# A helical minibinder on the strands of an Aha1-like domain

How do you hold on to a surface where greasy and charged side chains sit next to one another? Covering the greasy ones releases water, which is generally welcome. Covering a polar group takes its water away too, and that costs energy unless we supply a partner in its place.

Our site poses this problem, mostly along beta strands, and our binder is a helical protein of 93 residues. The target is a bacterial Activator of Hsp90 ATPase homologue 1/2-like C-terminal domain-containing protein. Every structure and outcome I describe is a computational prediction, and none comes from an assay.

Here is the target: MESVINKDTKTLVITAEFDAGRDMVWRALTERDLMRQWYFDLAEFRAEVGFKFEFWAGDDHGKRWKHLCEVTDVEPETKIGYTWKYDGYSGISHVLFELFDAKGGTLLKLTHSGIDTFPADVPELALHNFETGWNHIIDNSLKNFLEKK

And here is the starting binder: SENYNLSPEELDRYLDDLRADYPGNPQLAKDVRKAIKKALKEAAAGNYDEASDLLIDAIRFIAKIKRNNPYQEDSQALVTLLLFAFDVRAKVQ

Folding the sequences together gives this model.
């Protein structure tokens, strides 16, 4: 697993390889009952452009953040992307998961762009905090979920 | 999505910069150059499966350079070439 920041576009990119095939990784990213085991506990998820969803997630200090999302990109077993913003805060970002066949499994690329549109005076919404959170979610939570199947 | 369409001159410059930015990894830098150049040649010939495999190799070689230099900030060349390899692979897959 690698994480890089494109400083010119202020975009976070995370790459990871999994032994699981693209069909299994796709299900982990798009099936609500699987997502709740490793990602976030969404009430509902449908991989359909225009589908809106929201969820609360806490930080390490007890603050709860209401995420507001809308699906923008769907290509089965290939990509799923959605907008990502916070209720009560300006700015809108975009999260894109892309899946590639790789010898021995799947290569995942996560791209989180537009983080720099969030208020600069809210340190919890800084790029490095997203990098830390995504590194844990992808390299720990998703990897453990897929390897135990 | 980012547009990482590099001219041949820009690609060569970033490949030169990758080697210069990570002088402790000269063979990996050569491996990146070889993999990307051959991948583009295979893609132009319509050999998309071969191009895709070579781009995965390039991505893995770039990742090794990064892992070998854990205290060095990622150079612009490293990030640009990594994202370029992903962009080309998306187009041939």
């Amino acid at each position: 697993m690698e994480s890089v920041i494109n400083k010119d576009t202020k975009t976070l990119v995370i790459t990871a390889e999994f032994d699981a095939g693209r069909d299994m990784v796709w299900r982990a990213l798009t099936e609500r009952d699987l997502m709740r085991q490793w990602y976030f506990d969404l009430a509902e998820f449908r991989a359909e452009v225009g589908f809106k969803f929201e969820f609360w997630a806490g930080d390490d200090h007890g603050k709860r953040w209401k995420h507001l999302c809308e699906v923008t990109d769907v290509e089965p077993e290939t990509k799923i992307g959605y907008t990502w913003k916070y209720d009560g805060y300006s700015g809108i970002s975009h999260v894109l998961f892309e899946l590639f066949d790789a010898k021995g499994g799947t290569l995942l690329k996560l791209t989180h762009s537009g983080i720099d549109t969030f208020p600069a005076d809210v340190p919890e919404l800084a790029l490095h905090n997203f990098e830390t959170g995504w590194n844990h979610i992808i390299d720990n939570s998703l990897k453990n979920f897929l390897e135990k199947k | 999505s980012e547009n990482y369409n590099l001219s041949p001159e820009e690609l060569d410059r970033y490949l030169d910069d990758l080697r210069a930015d990570y002088p402790g990894n000269p063979q990996l830098a050569k491996d990146v150059r070889k993999a990307i150049k051959k991948a583009l040649k295979e893609a132009a010939a319509g050999n998309y499966d071969e191009a895709s495999d070579l781009l995965i190799d390039a991505i893995r070689f770039i990742a090794k350079i990064k892992r070998n230099n854990p205290y060095q900030e990622d150079s612009q060349a490293l990030v640009t070439l990594l994202l370029f390899a992903f962009d080309v692979r998306a187009k041939v897959q």

The binder meets the target mainly through its third and fourth helices. We make one mutation at a time and compare each mutant with the baseline, meaning the best design so far.

## Helix 4 and the tail

Let's begin with F86Y. The binder's Phe86, on helix 4, rests against the target's Thr15, Phe100, Leu107 and Lys109. The prediction places this mutant below the baseline. Tyrosine keeps its hold on Thr15, Leu107 and Lys109 but loses Phe100. My inference is that the added hydroxyl, with no hydrogen bond to show for itself, nudges the ring out of a snug seat.

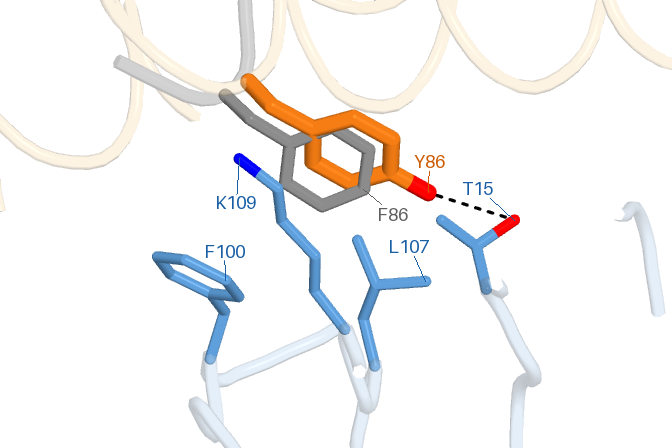
F86Y among the target's Thr15, Phe100, Leu107 and Lys109, with the old side chain gray, the new one orange and target residues blue. The close-ups each come from a single predicted structure, whose polar contacts are dashed; the text goes by what most predictions agree on, which may be fewer bonds.

Nearby on the same helix we try L83Y. The binder's Leu83 lies on the target's Asn6 and Val13. With this mutation, predicted engagement with the target fades sharply. The complex cannot be placed with any confidence, so we have no new contacts to read. Probably a long, rigid ring does not fit where the branched leucine does.

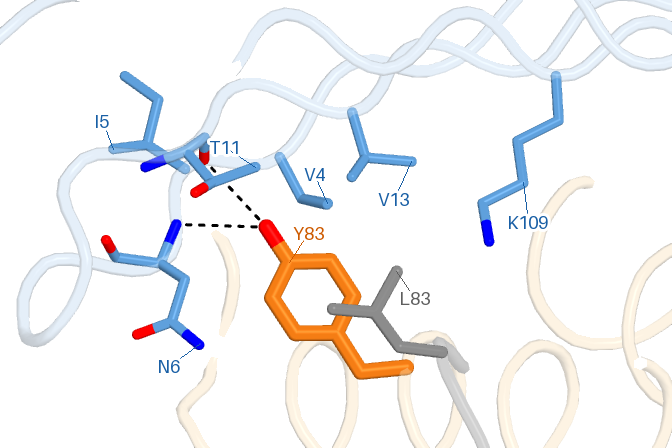
L83Y with the target's Val4, Asn6, Val13 and neighboring residues.

Now Q93N, at the binder's very tip. Gln93 leans on the target's Phe100 and hydrogen-bonds to the backbone of Leu99. Predicted affinity decreases relative to the baseline. Asparagine makes no lasting contact with the target. It carries the same amide on a chain one carbon shorter, so the likely trouble is reach.

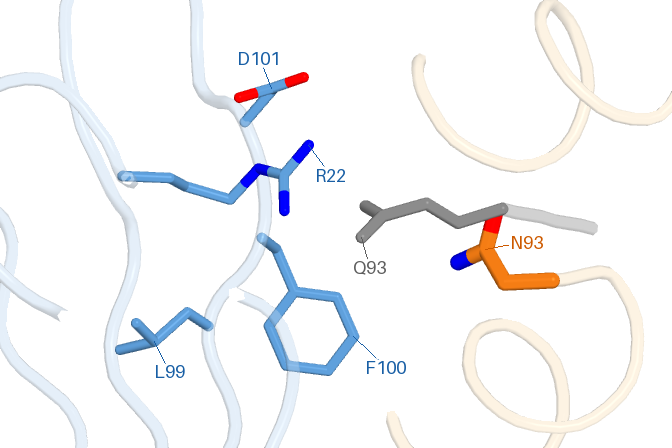
Q93N beside the target's Arg22, Leu99, Phe100 and Asp101.

Back on helix 4, consider Q76R. The binder's Gln76 only grazes Asp8, in a target loop. Compared with the baseline, this mutation produces much tighter predicted binding. Arg76 forms a salt bridge with Asp8, and far away the binder's Gln93 gains a hydrogen bond to the backbone of the target's Asp101. Arginine's extra length and positive charge seem to turn a near miss into a real pairing. Q76R joins the baseline.

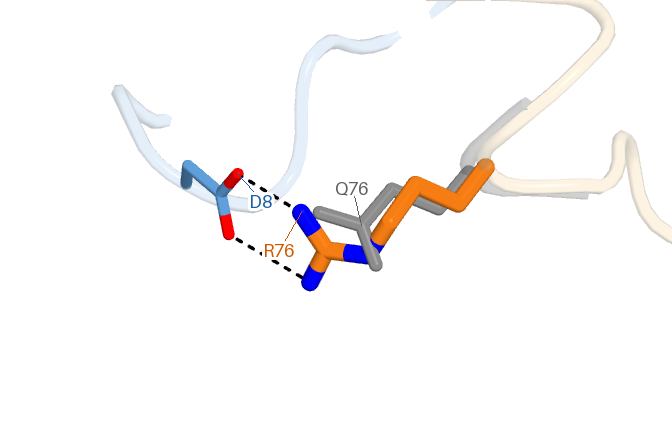
Q76R and the target's Asp8.

## Helix 3 and the charged residues facing it

We cross to helix 3 for R67K. The binder's Arg67 lies along the target's Glu2 and forms a salt bridge with it. The predicted effect is unfavorable. Lysine hardly reaches Glu2, the binder's Ala63 also loses touch with that residue, and Gln93 gives up its bond to the target's Asp101. The charge is unchanged, so arginine's length and broad, flat end probably matter here.

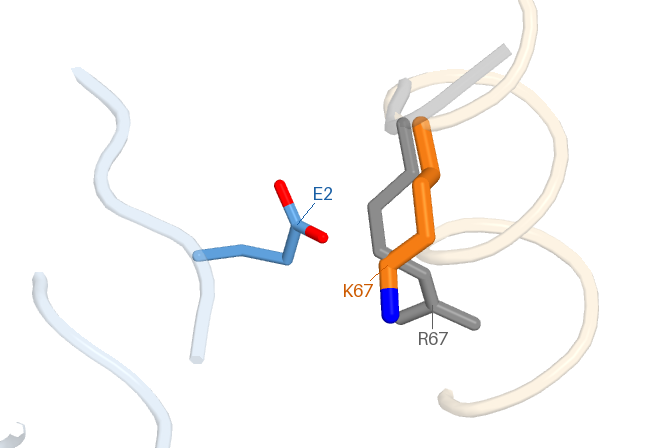
R67K and the target's Glu2.

Next is R60E. The binder's Arg60 makes a salt bridge with the target's Glu17, though it also sits near the like charge of Lys103. The calculation puts this mutant far below the baseline, and it finds no dependable arrangement for the complex. Glutamate might suit Lys103, but it would also face Glu17, acid against acid. I infer that the pairing with Glu17 counts for more.

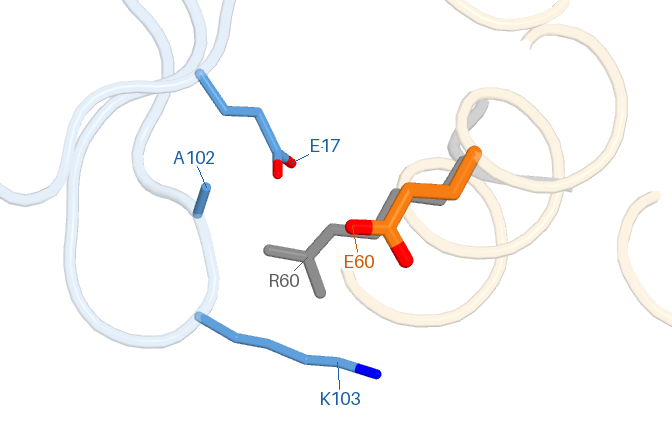
R60E near the target's Glu17, Ala102 and Lys103.

What about R60Q, which replaces that same arginine, the partner of the target's Glu17, with a neutral side chain? Engagement likely weakens a great deal in the model. Gln60 does hydrogen-bond to Glu17, but elsewhere the binder's Ala63 leaves Glu2, and its Arg89 and Gln93 lose their bonds to the target backbone at Asp101 and Leu99, respectively. Together, these two mutants suggest that avoiding repulsion is not enough, and that position 60 needs a positive charge.

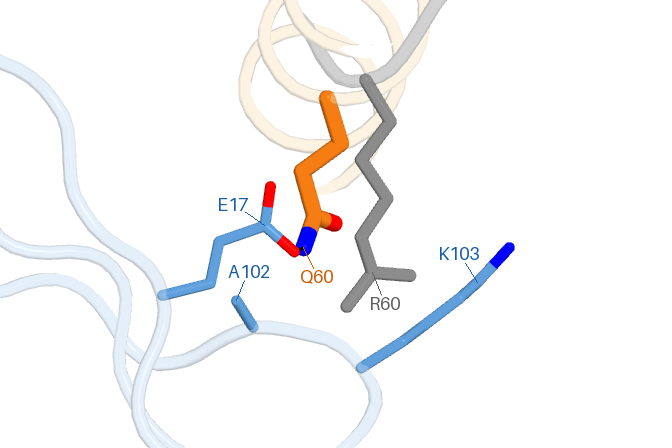
R60Q near the target's Glu17, Ala102 and Lys103.

One turn along, we have A63F. The binder's small Ala63 touches the target's Glu2. Predicted affinity roughly matches the baseline. The ring keeps Glu2 and reaches Thr15 as well, so there is evidently room for it. Perhaps the extra contact is offset by the cost of setting a rigid aromatic ring among polar groups. We keep alanine for now.

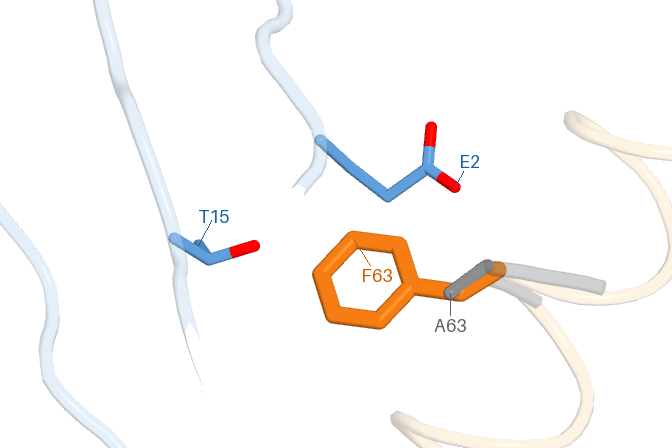
A63F with the target's Glu2 and Thr15.

Earlier in the helix comes D53F. The binder's Asp53 rests against Lys103, in a target loop. This mutation gives about the same computed binding as the baseline. Phenylalanine also rests on Lys103, while the binder's Asp57 loses a salt bridge to that lysine and Arg60 is no longer close to its like charge. Those changes may cancel, and the aspartate stays.

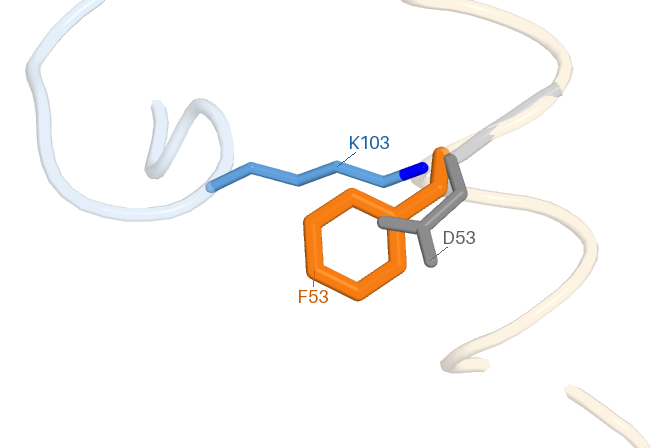
D53F and the target's Lys103.

We return to the binder's Arg67, with its packing and salt bridge to the target's Glu2, for R67L. The prediction is strongly unfavorable, and no trustworthy model of the complex emerges. Leucine is shorter and offers a carboxylate nothing to pair with. Read alongside the lysine mutant, this suggests that both reach and polarity help at this position.

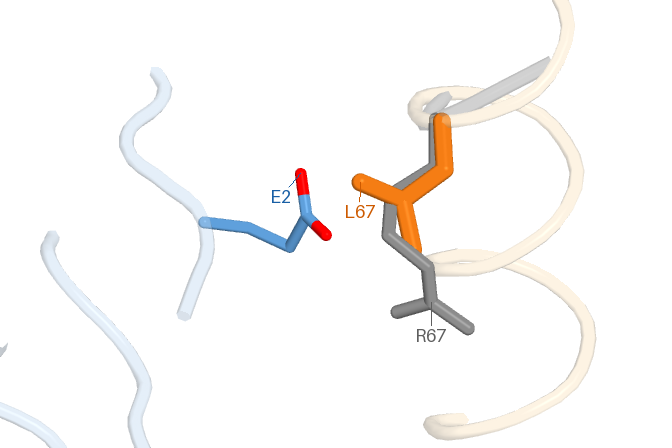
R67L, laid onto the earlier design's pose, beside the target's Glu2.

Now A63L, again replacing the binder alanine that touches the target's Glu2. The prediction places this mutant above the baseline. Leu63 still packs against Glu2, yet the binder loses the Arg67 salt bridge to Glu2, the Val79 contact with Val4 and the Gln93 bond to Asp101. So the contacts do not explain the gain. Leucine may simply fill the gap better than alanine and more adaptably than phenylalanine. We carry A63L forward.

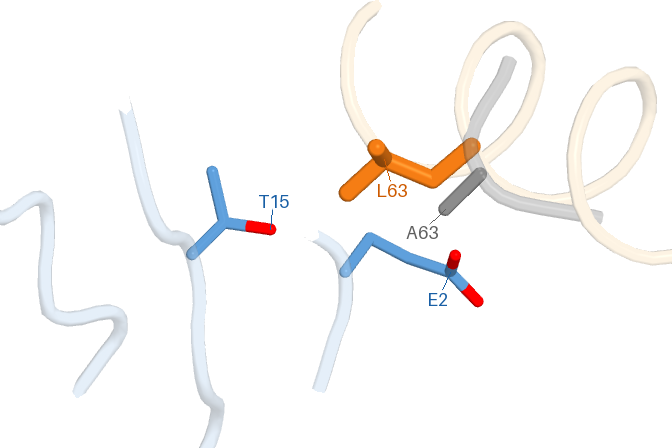
A63L with the target's Glu2 and Thr15.

## The Phe100 patch, the strand edge and their surroundings

On helix 4 we try R89L. The binder's Arg89 lies across the target's Phe100 and hydrogen-bonds to the backbone of Asp101. Engagement with the target likely strengthens in the model. Leu89 keeps Phe100 and gives up the hydrogen bond, while the binder's Gln93 now bonds to that same backbone and to the target's Arg22. On helix 3, Leu63 picks up Thr15, Asp57 loses its bridge to the target's Lys103, and Arg60 is no longer near that lysine.

Plausibly, leucine covers the aromatic ring without bringing a charge along, and Gln93 takes over the polar work. R89L becomes part of the baseline.

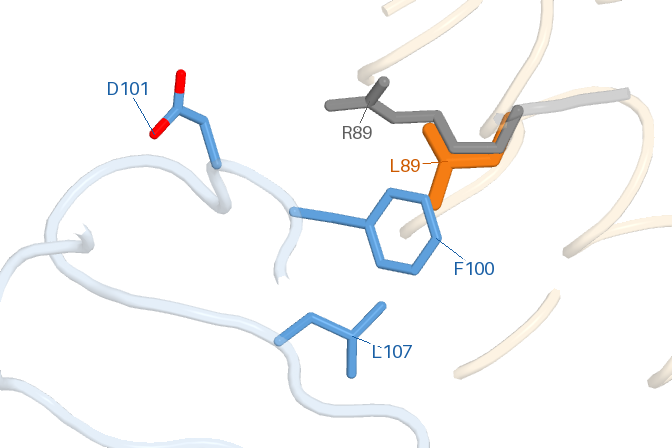
R89L beside the target's Phe100, Asp101 and Leu107.

Then K66Q, on helix 3. The binder's Lys66 lies against the target's Glu2 and Val4 and hydrogen-bonds to the backbone of Ser3. Predicted affinity is about level with the baseline. Glutamine loses the packing but preserves the backbone bond, which suggests that this bond is the useful part and the charge is dispensable. Lysine remains.

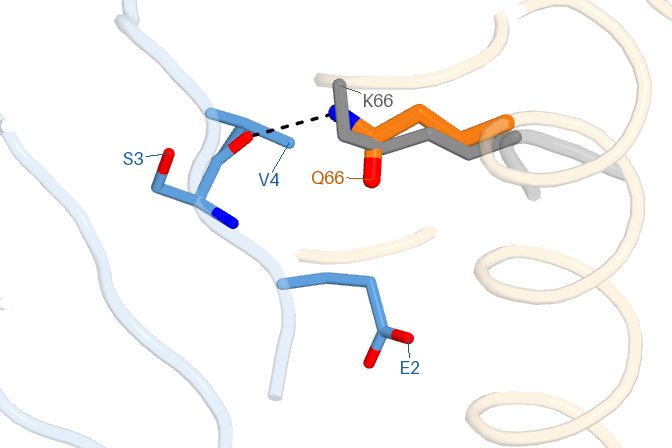
K66Q along the target's Glu2, Ser3 and Val4.

In the binder's opening loop we have N3Y, where Asn3 has no persistent contact with the target. The mutation produces essentially equivalent predicted binding. Tyrosine finds no steady partner either, and presumably a large side chain adds little when it has nothing to touch. We leave the asparagine.

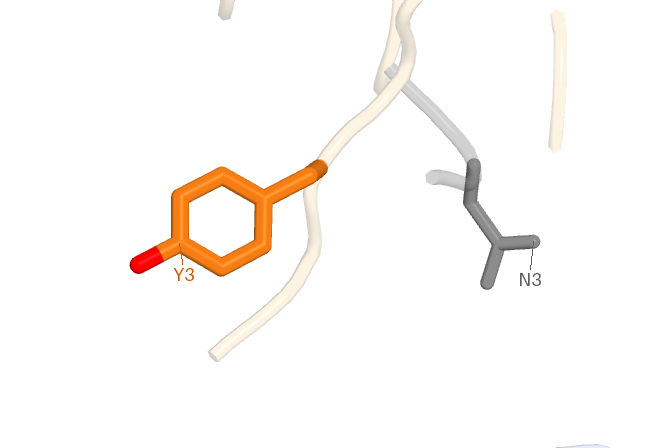
N3Y, with the old binder laid onto the new pose and no target residue close enough to draw.

Now take L63K. The binder's Leu63 packs against the target's Glu2 and Thr15. The predicted effect is close to neutral. Lysine keeps that packing, forms salt bridges with Glu2 and Glu17, and hydrogen-bonds to Thr15. The binder's Asp57 regains its bridge to the target's Lys103, and Arg60 is again near that like charge.

Why no gain from all this? The new bonds may only repay the cost of stripping water from lysine and fixing its chain in place. What lysine and leucine share is a nonpolar stretch more pliable than a ring, and that may be what counts. Leucine stays.

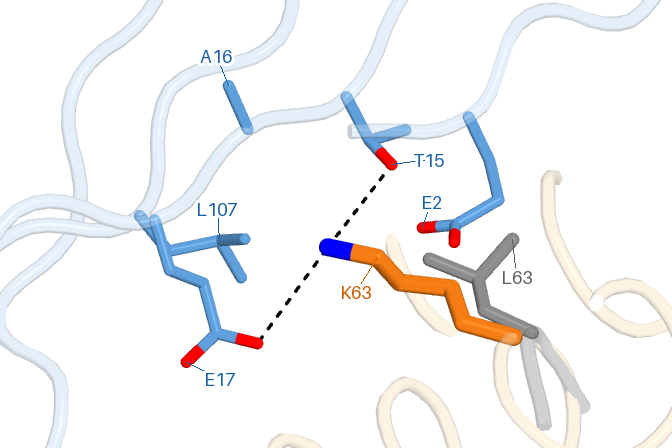
L63K among the target's Glu2, Thr15, Ala16, Glu17 and Leu107.

## What this surface asks of a binder

The best design carries Q76R, A63L and R89L. It is predicted to bind far better than the starting design, and its interface is modelled with confidence.

Here is its sequence: SENYNLSPEELDRYLDDLRADYPGNPQLAKDVRKAIKKALKEAAAGNYDEASDLLIDAIRFILKIKRNNPYQEDSRALVTLLLFAFDVLAKVQ

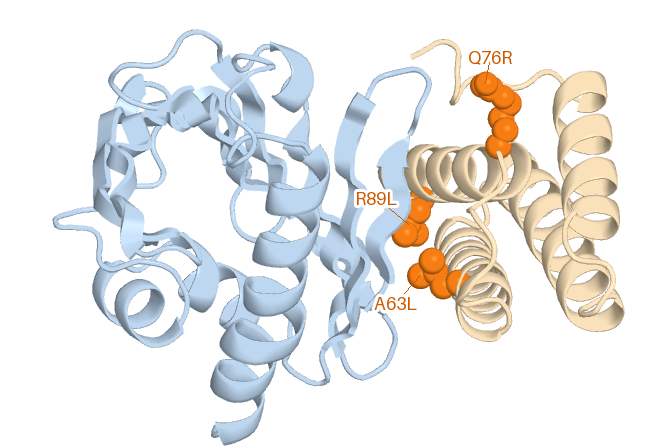
The whole final complex, with the target pale blue, the binder pale orange and the side chains that differ from the start as orange spheres.

The predictions favor a closely fitted nonpolar face on helix 4: the binder's Leu83 on the target's Asn6 and Val13, Phe86 among Thr15, Phe100, Leu107 and Lys109, and Leu89 on Phe100. On helix 3, they favor leucine or lysine at position 63, over the target's Glu2 and Thr15.

Around that core they favor long polar side chains. The binder's Arg60 pairs with the target's Glu17, and Arg76 with Asp8. Arg67 is preferred beside Glu2, although it only packs there in the final design and its substitutes were tried before Leu63 arrived. Gln93 has the length to reach the target's Arg22 and Asp101 backbone. Binder positions 3, 53 and 66 tolerate the changes we tried.

What the predictions disfavor is tyrosine at binder positions 83 or 86, loss of the positive charge at 60, and shorter side chains at 67 or 93. They also caution us against choosing a side chain merely because it makes more contacts.